# A nanobody against ribose 5-phosphate isomerase B

A tyrosine on a helix, with acidic side chains nearby, marks this site on ribose 5-phosphate isomerase B from Bacillota. The binder is a nanobody (VHH). All structures and outcomes here come from computation, and none has been measured.

Target sequence: MKIYIGSDHGGVELKKDIIQYLQDENIEVENLGVDTTDSIDYPDKAVEVSYAVLNSDDKDARGILICGTGIGMSISANKIEGIRAALVTDCYSARMAKEHNNANVITLGARTLGNELAKEIVKNYLSVEFLGGRHANRVDKIDHIMTDSNAD

Starting binder: QVQLVESGGGLVQPGGSLRLSCAASGIIFSYSLGGWYRQAPGKQRELVARSIGRNNAKYADSVKGRFTISRDNDKSTVYLQMNSLKPEDTAVYYCNINAISTSTGRLTNSWGQGTQVTVSS

Numbering runs sequentially along each chain, not by an antibody scheme. The tyrosine is target Y51, on the same helix as D44, V47, E48, A52, L54 and N55; target E81 lies in a loop. Each variant is compared with the reference, the best design so far, which is initially the starting binder. All mutations are in the binder.

## The helix face and the E81 loop

Q: Binder N98, in CDR3, rests against target Y51. Is N98D predicted to favour or disfavour binding?

A: It strongly disfavours predicted binding, and N98 stays. D98 still meets Y51, so contacts alone do not explain the loss. Aspartate is about the size of asparagine but negatively charged, which probably suits this acidic surface poorly.

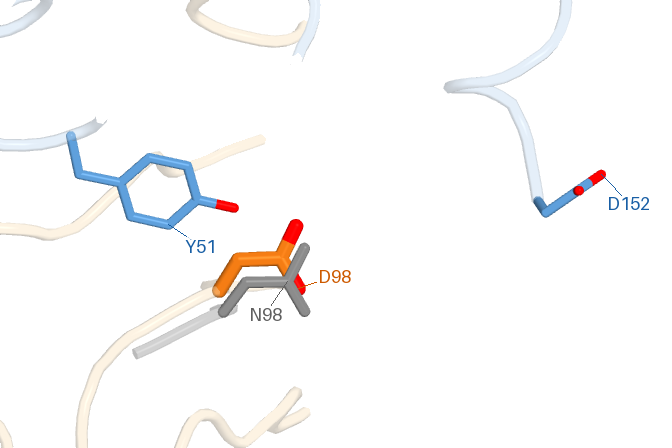
N98D beside target Y51 and D152, with the old side chain in gray, the new one in orange and target residues in blue. Throughout, dashed lines are the polar contacts of just the one model drawn; the text follows the consensus of the predictions, so the two can differ.

Q: Binder L107, in CDR3, lies against target V47. Should L107F be considered a gain-of-binding variant in the model?

A: Yes, it gains predicted binding and becomes the reference. F107 keeps V47, reaches Y51 and forms a backbone hydrogen bond to target D44. Elsewhere, binder I100 gains contact with V47, binder Y31 trades target E48 for Y51, and binder R50 gains a salt bridge to target D152. The larger ring likely covers the nonpolar part of the helix more fully.

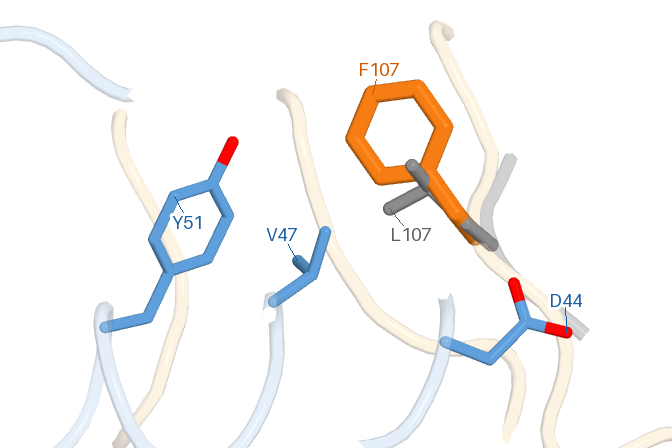
L107F with target D44, V47 and Y51.

Q: Binder R50, in CDR2, forms salt bridges with target E81 and D152. In which direction, if any, does R50M move predicted binding?

A: Sharply downward, so R50 stays. M50 finds no lasting partner on the target, and several contacts along the helix are lost too. Methionine is long and flexible but uncharged, so the likely cost is the missing positive charge beside these carboxylates.

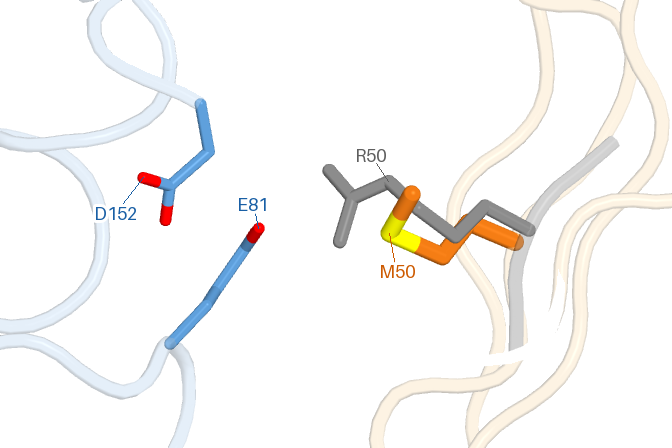
R50M with target E81 and D152.

## CDR3 over D44, V47 and E48

Q: Binder I100 sits against target D44, V47 and E48. If the binder carried I100S, would its predicted binding get stronger?

A: No, it is predicted to weaken, and the mutation is dropped. S100 hydrogen-bonds to E48 but gives up the isoleucine's packing. A small hydroxyl side chain probably cannot replace a nonpolar one that covers V47 and the carbon portions of the neighbouring acids.

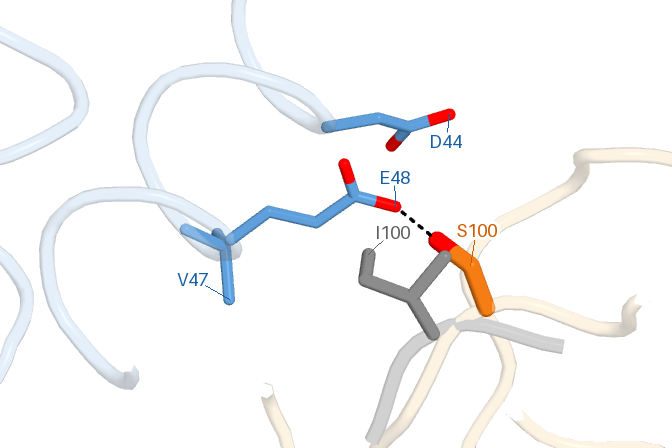
I100S with target D44, V47 and E48.

Q: Does I100Q, which sets a longer amide in place of the isoleucine touching target D44, V47 and E48, favour or disfavour modelled binding?

A: It disfavours modelled binding by a wide margin and is dropped. The model cannot place this variant reliably on the target, so there are no new contacts to interpret. A poor match between a polar group and the patch around V47 is plausible, but unconfirmed.

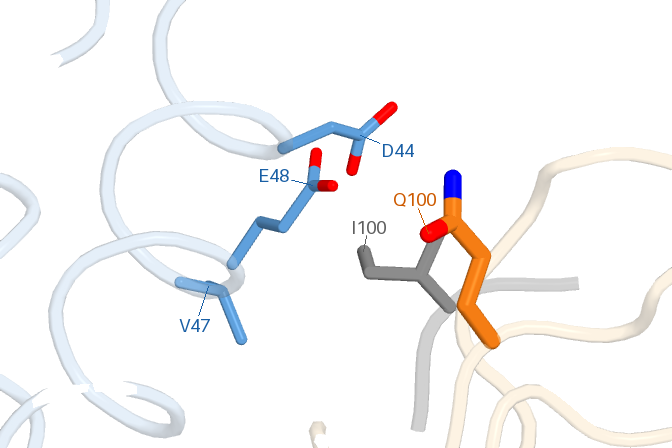
I100Q with target D44, V47 and E48.

Q: I100N replaces the same isoleucine, over target D44, V47 and E48, with a shorter amide. Should it count as a predicted gain of binding?

A: No, the predicted loss is large, and I100 stays. N100 hydrogen-bonds to the backbone of D44, but the binder shifts, losing the bond from its S30 to target N55 and the salt bridge from its K58 to target E81. Serine, glutamine and asparagine all fall short, suggesting that nonpolar packing here helps seat the binder.

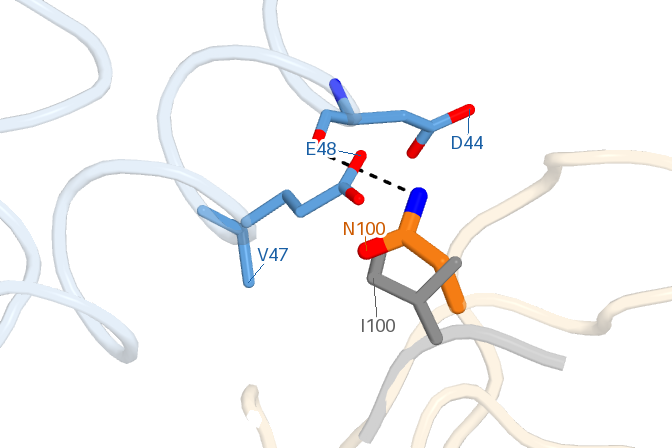
I100N with target D44, V47 and E48.

## Charged side chains of CDR2 and CDR3

Q: Binder K58, in CDR2, touches target E81 and forms salt bridges with it and D152. Which way, if any, does K58N move computed binding?

A: Neither way to any clear degree, so the reference keeps K58. N58 trades the salt bridges for a hydrogen bond to E81. That may suffice because binder R50 still supplies a positive charge there.

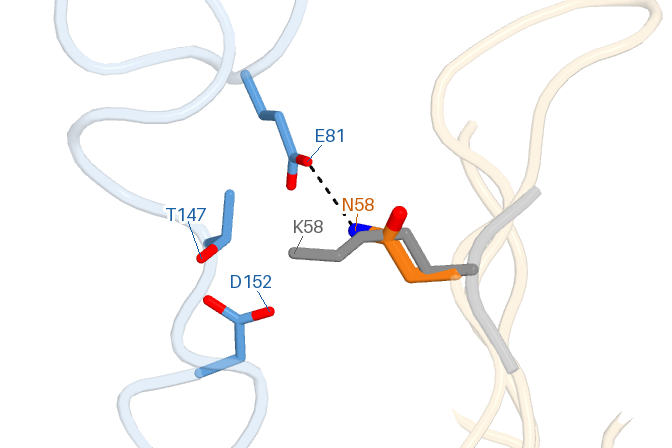
K58N with target E81, T147 and D152.

Q: Binder R106, in CDR3, leans on target D44 in the reference. Would R106S strengthen predicted binding?

A: No, predicted binding stays about the same, and R106 is kept. S106 only grazes D44, and the salt bridge from binder R50 to target D152 disappears. Neither contact seems to contribute much.

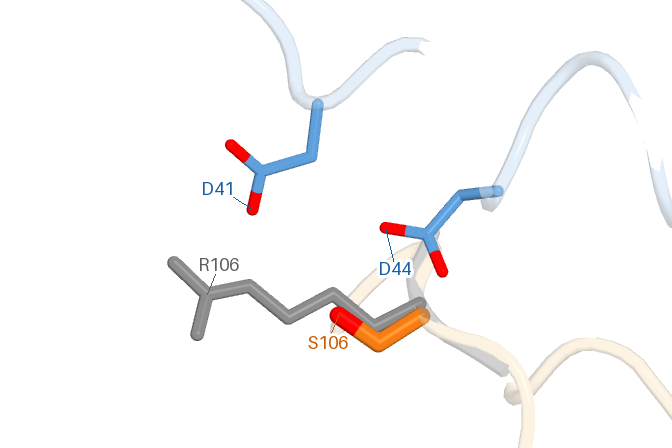
R106S with target D41 and D44.

## Around Y51, L54 and N55

Q: Binder G53, in CDR2, makes only faint contact with target L54 and N55. Is G53H expected to favour or disfavour binding?

A: It is expected to disfavour binding heavily, so G53 stays. H53 presses against L54, and binder R71 gains a hydrogen bond to N55. However, binder S30 loses its backbone bond to N55, Y31 leaves target Y51, and R50 leaves target D152. The ring may crowd a close approach, or the loop may need glycine's backbone freedom.

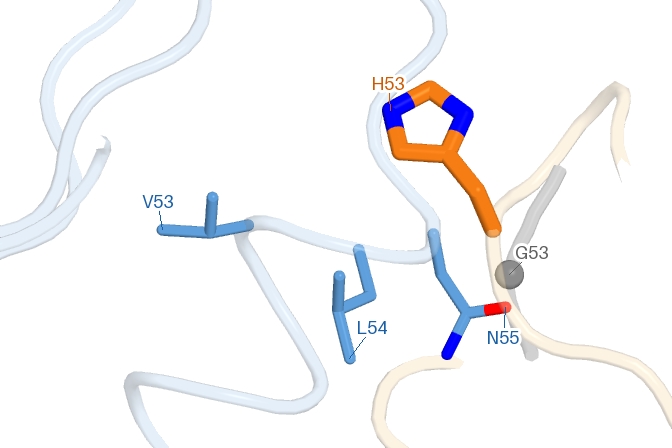
G53H with target V53, L54 and N55.

Q: Binder L33, in CDR1, rests on target Y51. Is L33R a gain-of-binding variant in the model?

A: Yes, it gains predicted binding and joins L107F in the new reference. R33 keeps the Y51 contact, extends to target E81 and hydrogen-bonds to that residue's backbone. Binder Y31 regains target E48, while the R50 bridge to target D152 and the R106 contact with target D44 lapse. Arginine likely fits because its long chain can lie along the tyrosine ring while its tip donates a hydrogen bond in an acidic neighbourhood.

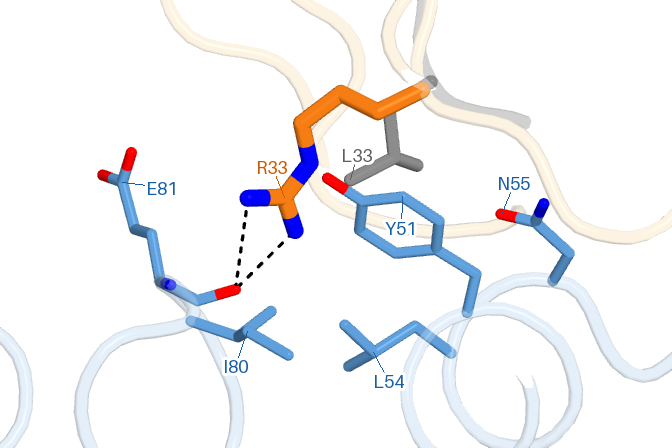
L33R with target Y51, L54, N55, I80 and E81.

## CDR1 along E30, E48 and N55

Q: Binder I28, in CDR1, just brushes target E48. In which direction, if any, does I28V shift predicted binding?

A: There is no clear shift, and I28 remains. V28 is similarly marginal to E48. Removing one carbon probably matters little this far toward the edge of the interface.

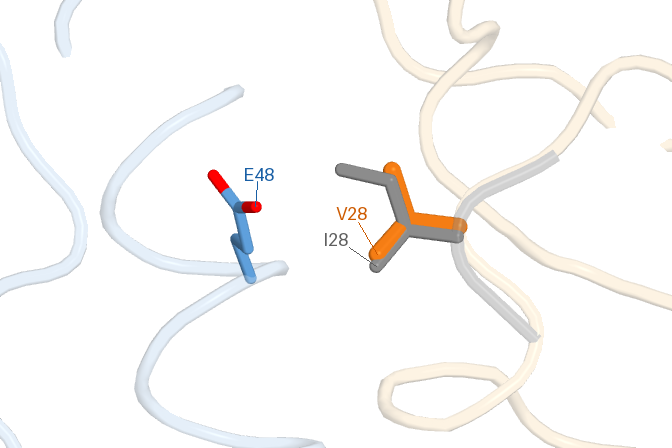
I28V with target E48.

Q: Binder S30 makes a backbone hydrogen bond to target N55. With S30T, would modelled binding get stronger?

A: No, modelled binding is about level, and S30 stays. T30 makes the same bond. Because it comes from the main chain, an extra methyl group presumably has little effect on it.

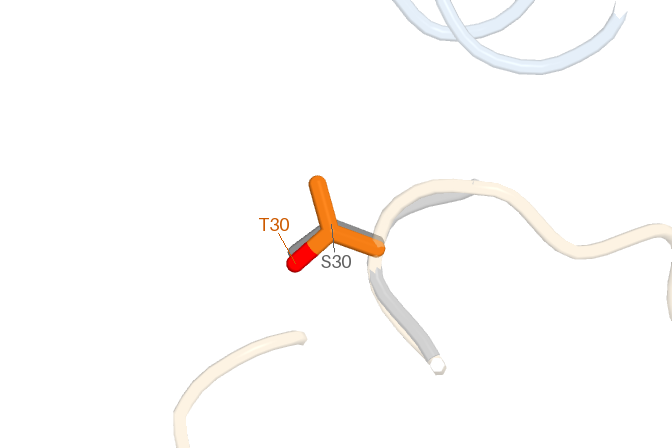
S30T, with no target residue near enough to be drawn.

Q: S30R puts a long, charged side chain on that serine's position, where the backbone bonds to target N55. Does it favour or disfavour predicted binding?

A: It does neither, and the reference is unchanged. R30 keeps the backbone bond and adds a salt bridge to target E30, while binder I100 loses target V47. An exposed salt bridge may earn little, or the changes may cancel. As with threonine, the backbone appears to do the useful work.

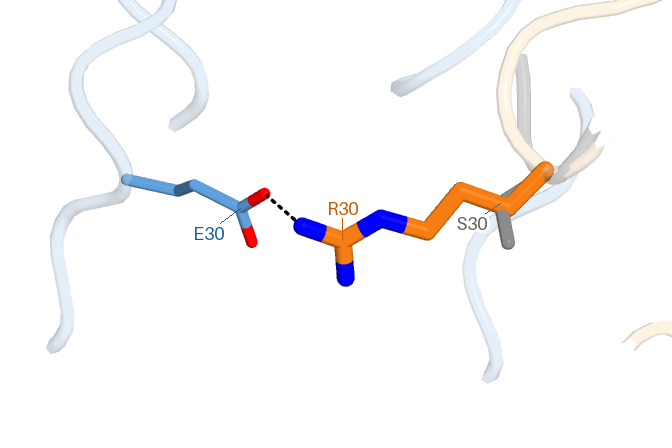
S30R with target E30.

Q: Binder Y31 hydrogen-bonds to target E30 and nestles against target L32, E48 and A52. Should Y31L be considered a predicted gain of binding?

A: No, it loses predicted binding, so Y31 stays. L31 retains E48 and A52 but reaches neither E30 nor L32. Binder I100 also loses target D44 and V47, although R106 gains a salt bridge to target D41. Tyrosine's length and hydroxyl probably let it span from the helix to the strand carrying E30, which leucine cannot do.

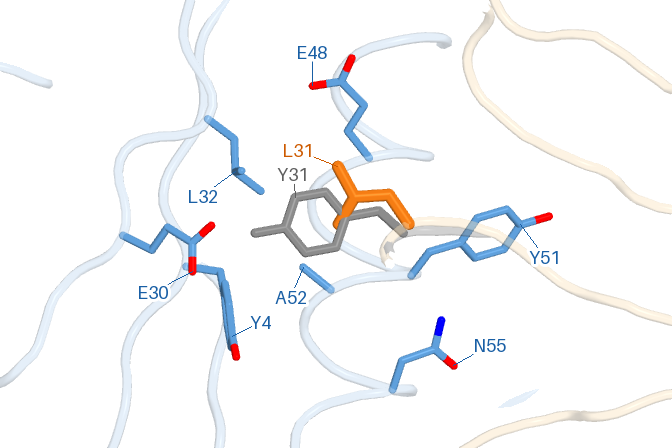
Y31L with target Y4, E30, L32, E48, Y51, A52 and N55.

Q: Binder S32 also makes a backbone hydrogen bond to target N55. Which way, if any, does S32V move computed binding?

A: Downward: computed binding deteriorates, and S32 stays. V32 preserves the bond. Binder R71 now touches target N55 and R106 touches target D44, while I100 loses D44. These contacts offer no clear explanation, though a branched side chain might disturb the shape of CDR1.

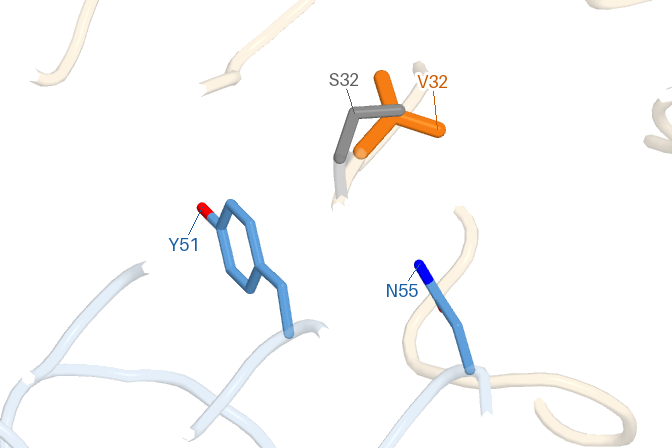
S32V with target Y51 and N55.

## What this target wants from a binder

The best design overall carries L33R/L107F. Its predicted binding is far better than that of the starting binder, and its interface is modelled with confidence.

Final binder: QVQLVESGGGLVQPGGSLRLSCAASGIIFSYSRGGWYRQAPGKQRELVARSIGRNNAKYADSVKGRFTISRDNDKSTVYLQMNSLKPEDTAVYYCNINAISTSTGRFTNSWGQGTQVTVSS

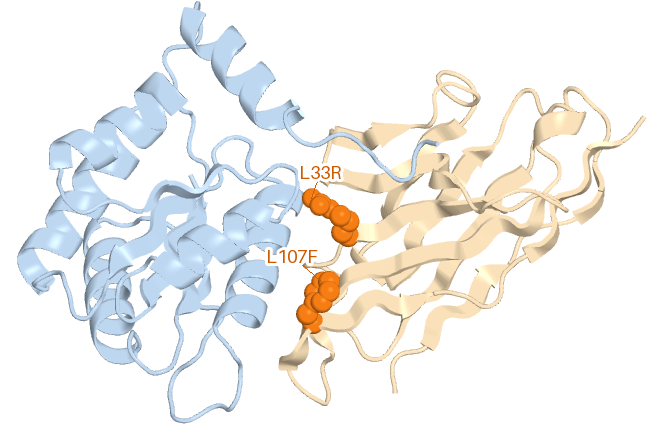
The whole final complex, with the target in pale blue, the binder in pale orange and the side chains that differ from the start as orange spheres.

Along the target helix, the predictions favour nonpolar cover for V47: isoleucine at binder position 100 and phenylalanine at 107. They favour tyrosine at binder 31, linking target E30 and L32 with E48 and A52, and neutral asparagine over aspartate at 98, beside target Y51.

Around target E81, they favour arginine at binder 50 for a salt bridge, and at 33 to connect Y51 with the E81 backbone. Target N55 is held by the backbone of binder 30 and 32, with serine preferred to valine at 32. Binder I52 touches target E81 and binder R54 engages target L54, N55 and D57, but neither was varied. Binder positions 28, 30, 58 and 106 tolerate the substitutions tried.

The predictions argue against polar replacements at binder 100, a negative charge at 98, loss of the charge at 50, a shorter side chain at 31 and bulk at G53. A new hydrogen bond or salt bridge does not by itself promise better predicted binding, especially when it costs existing packing.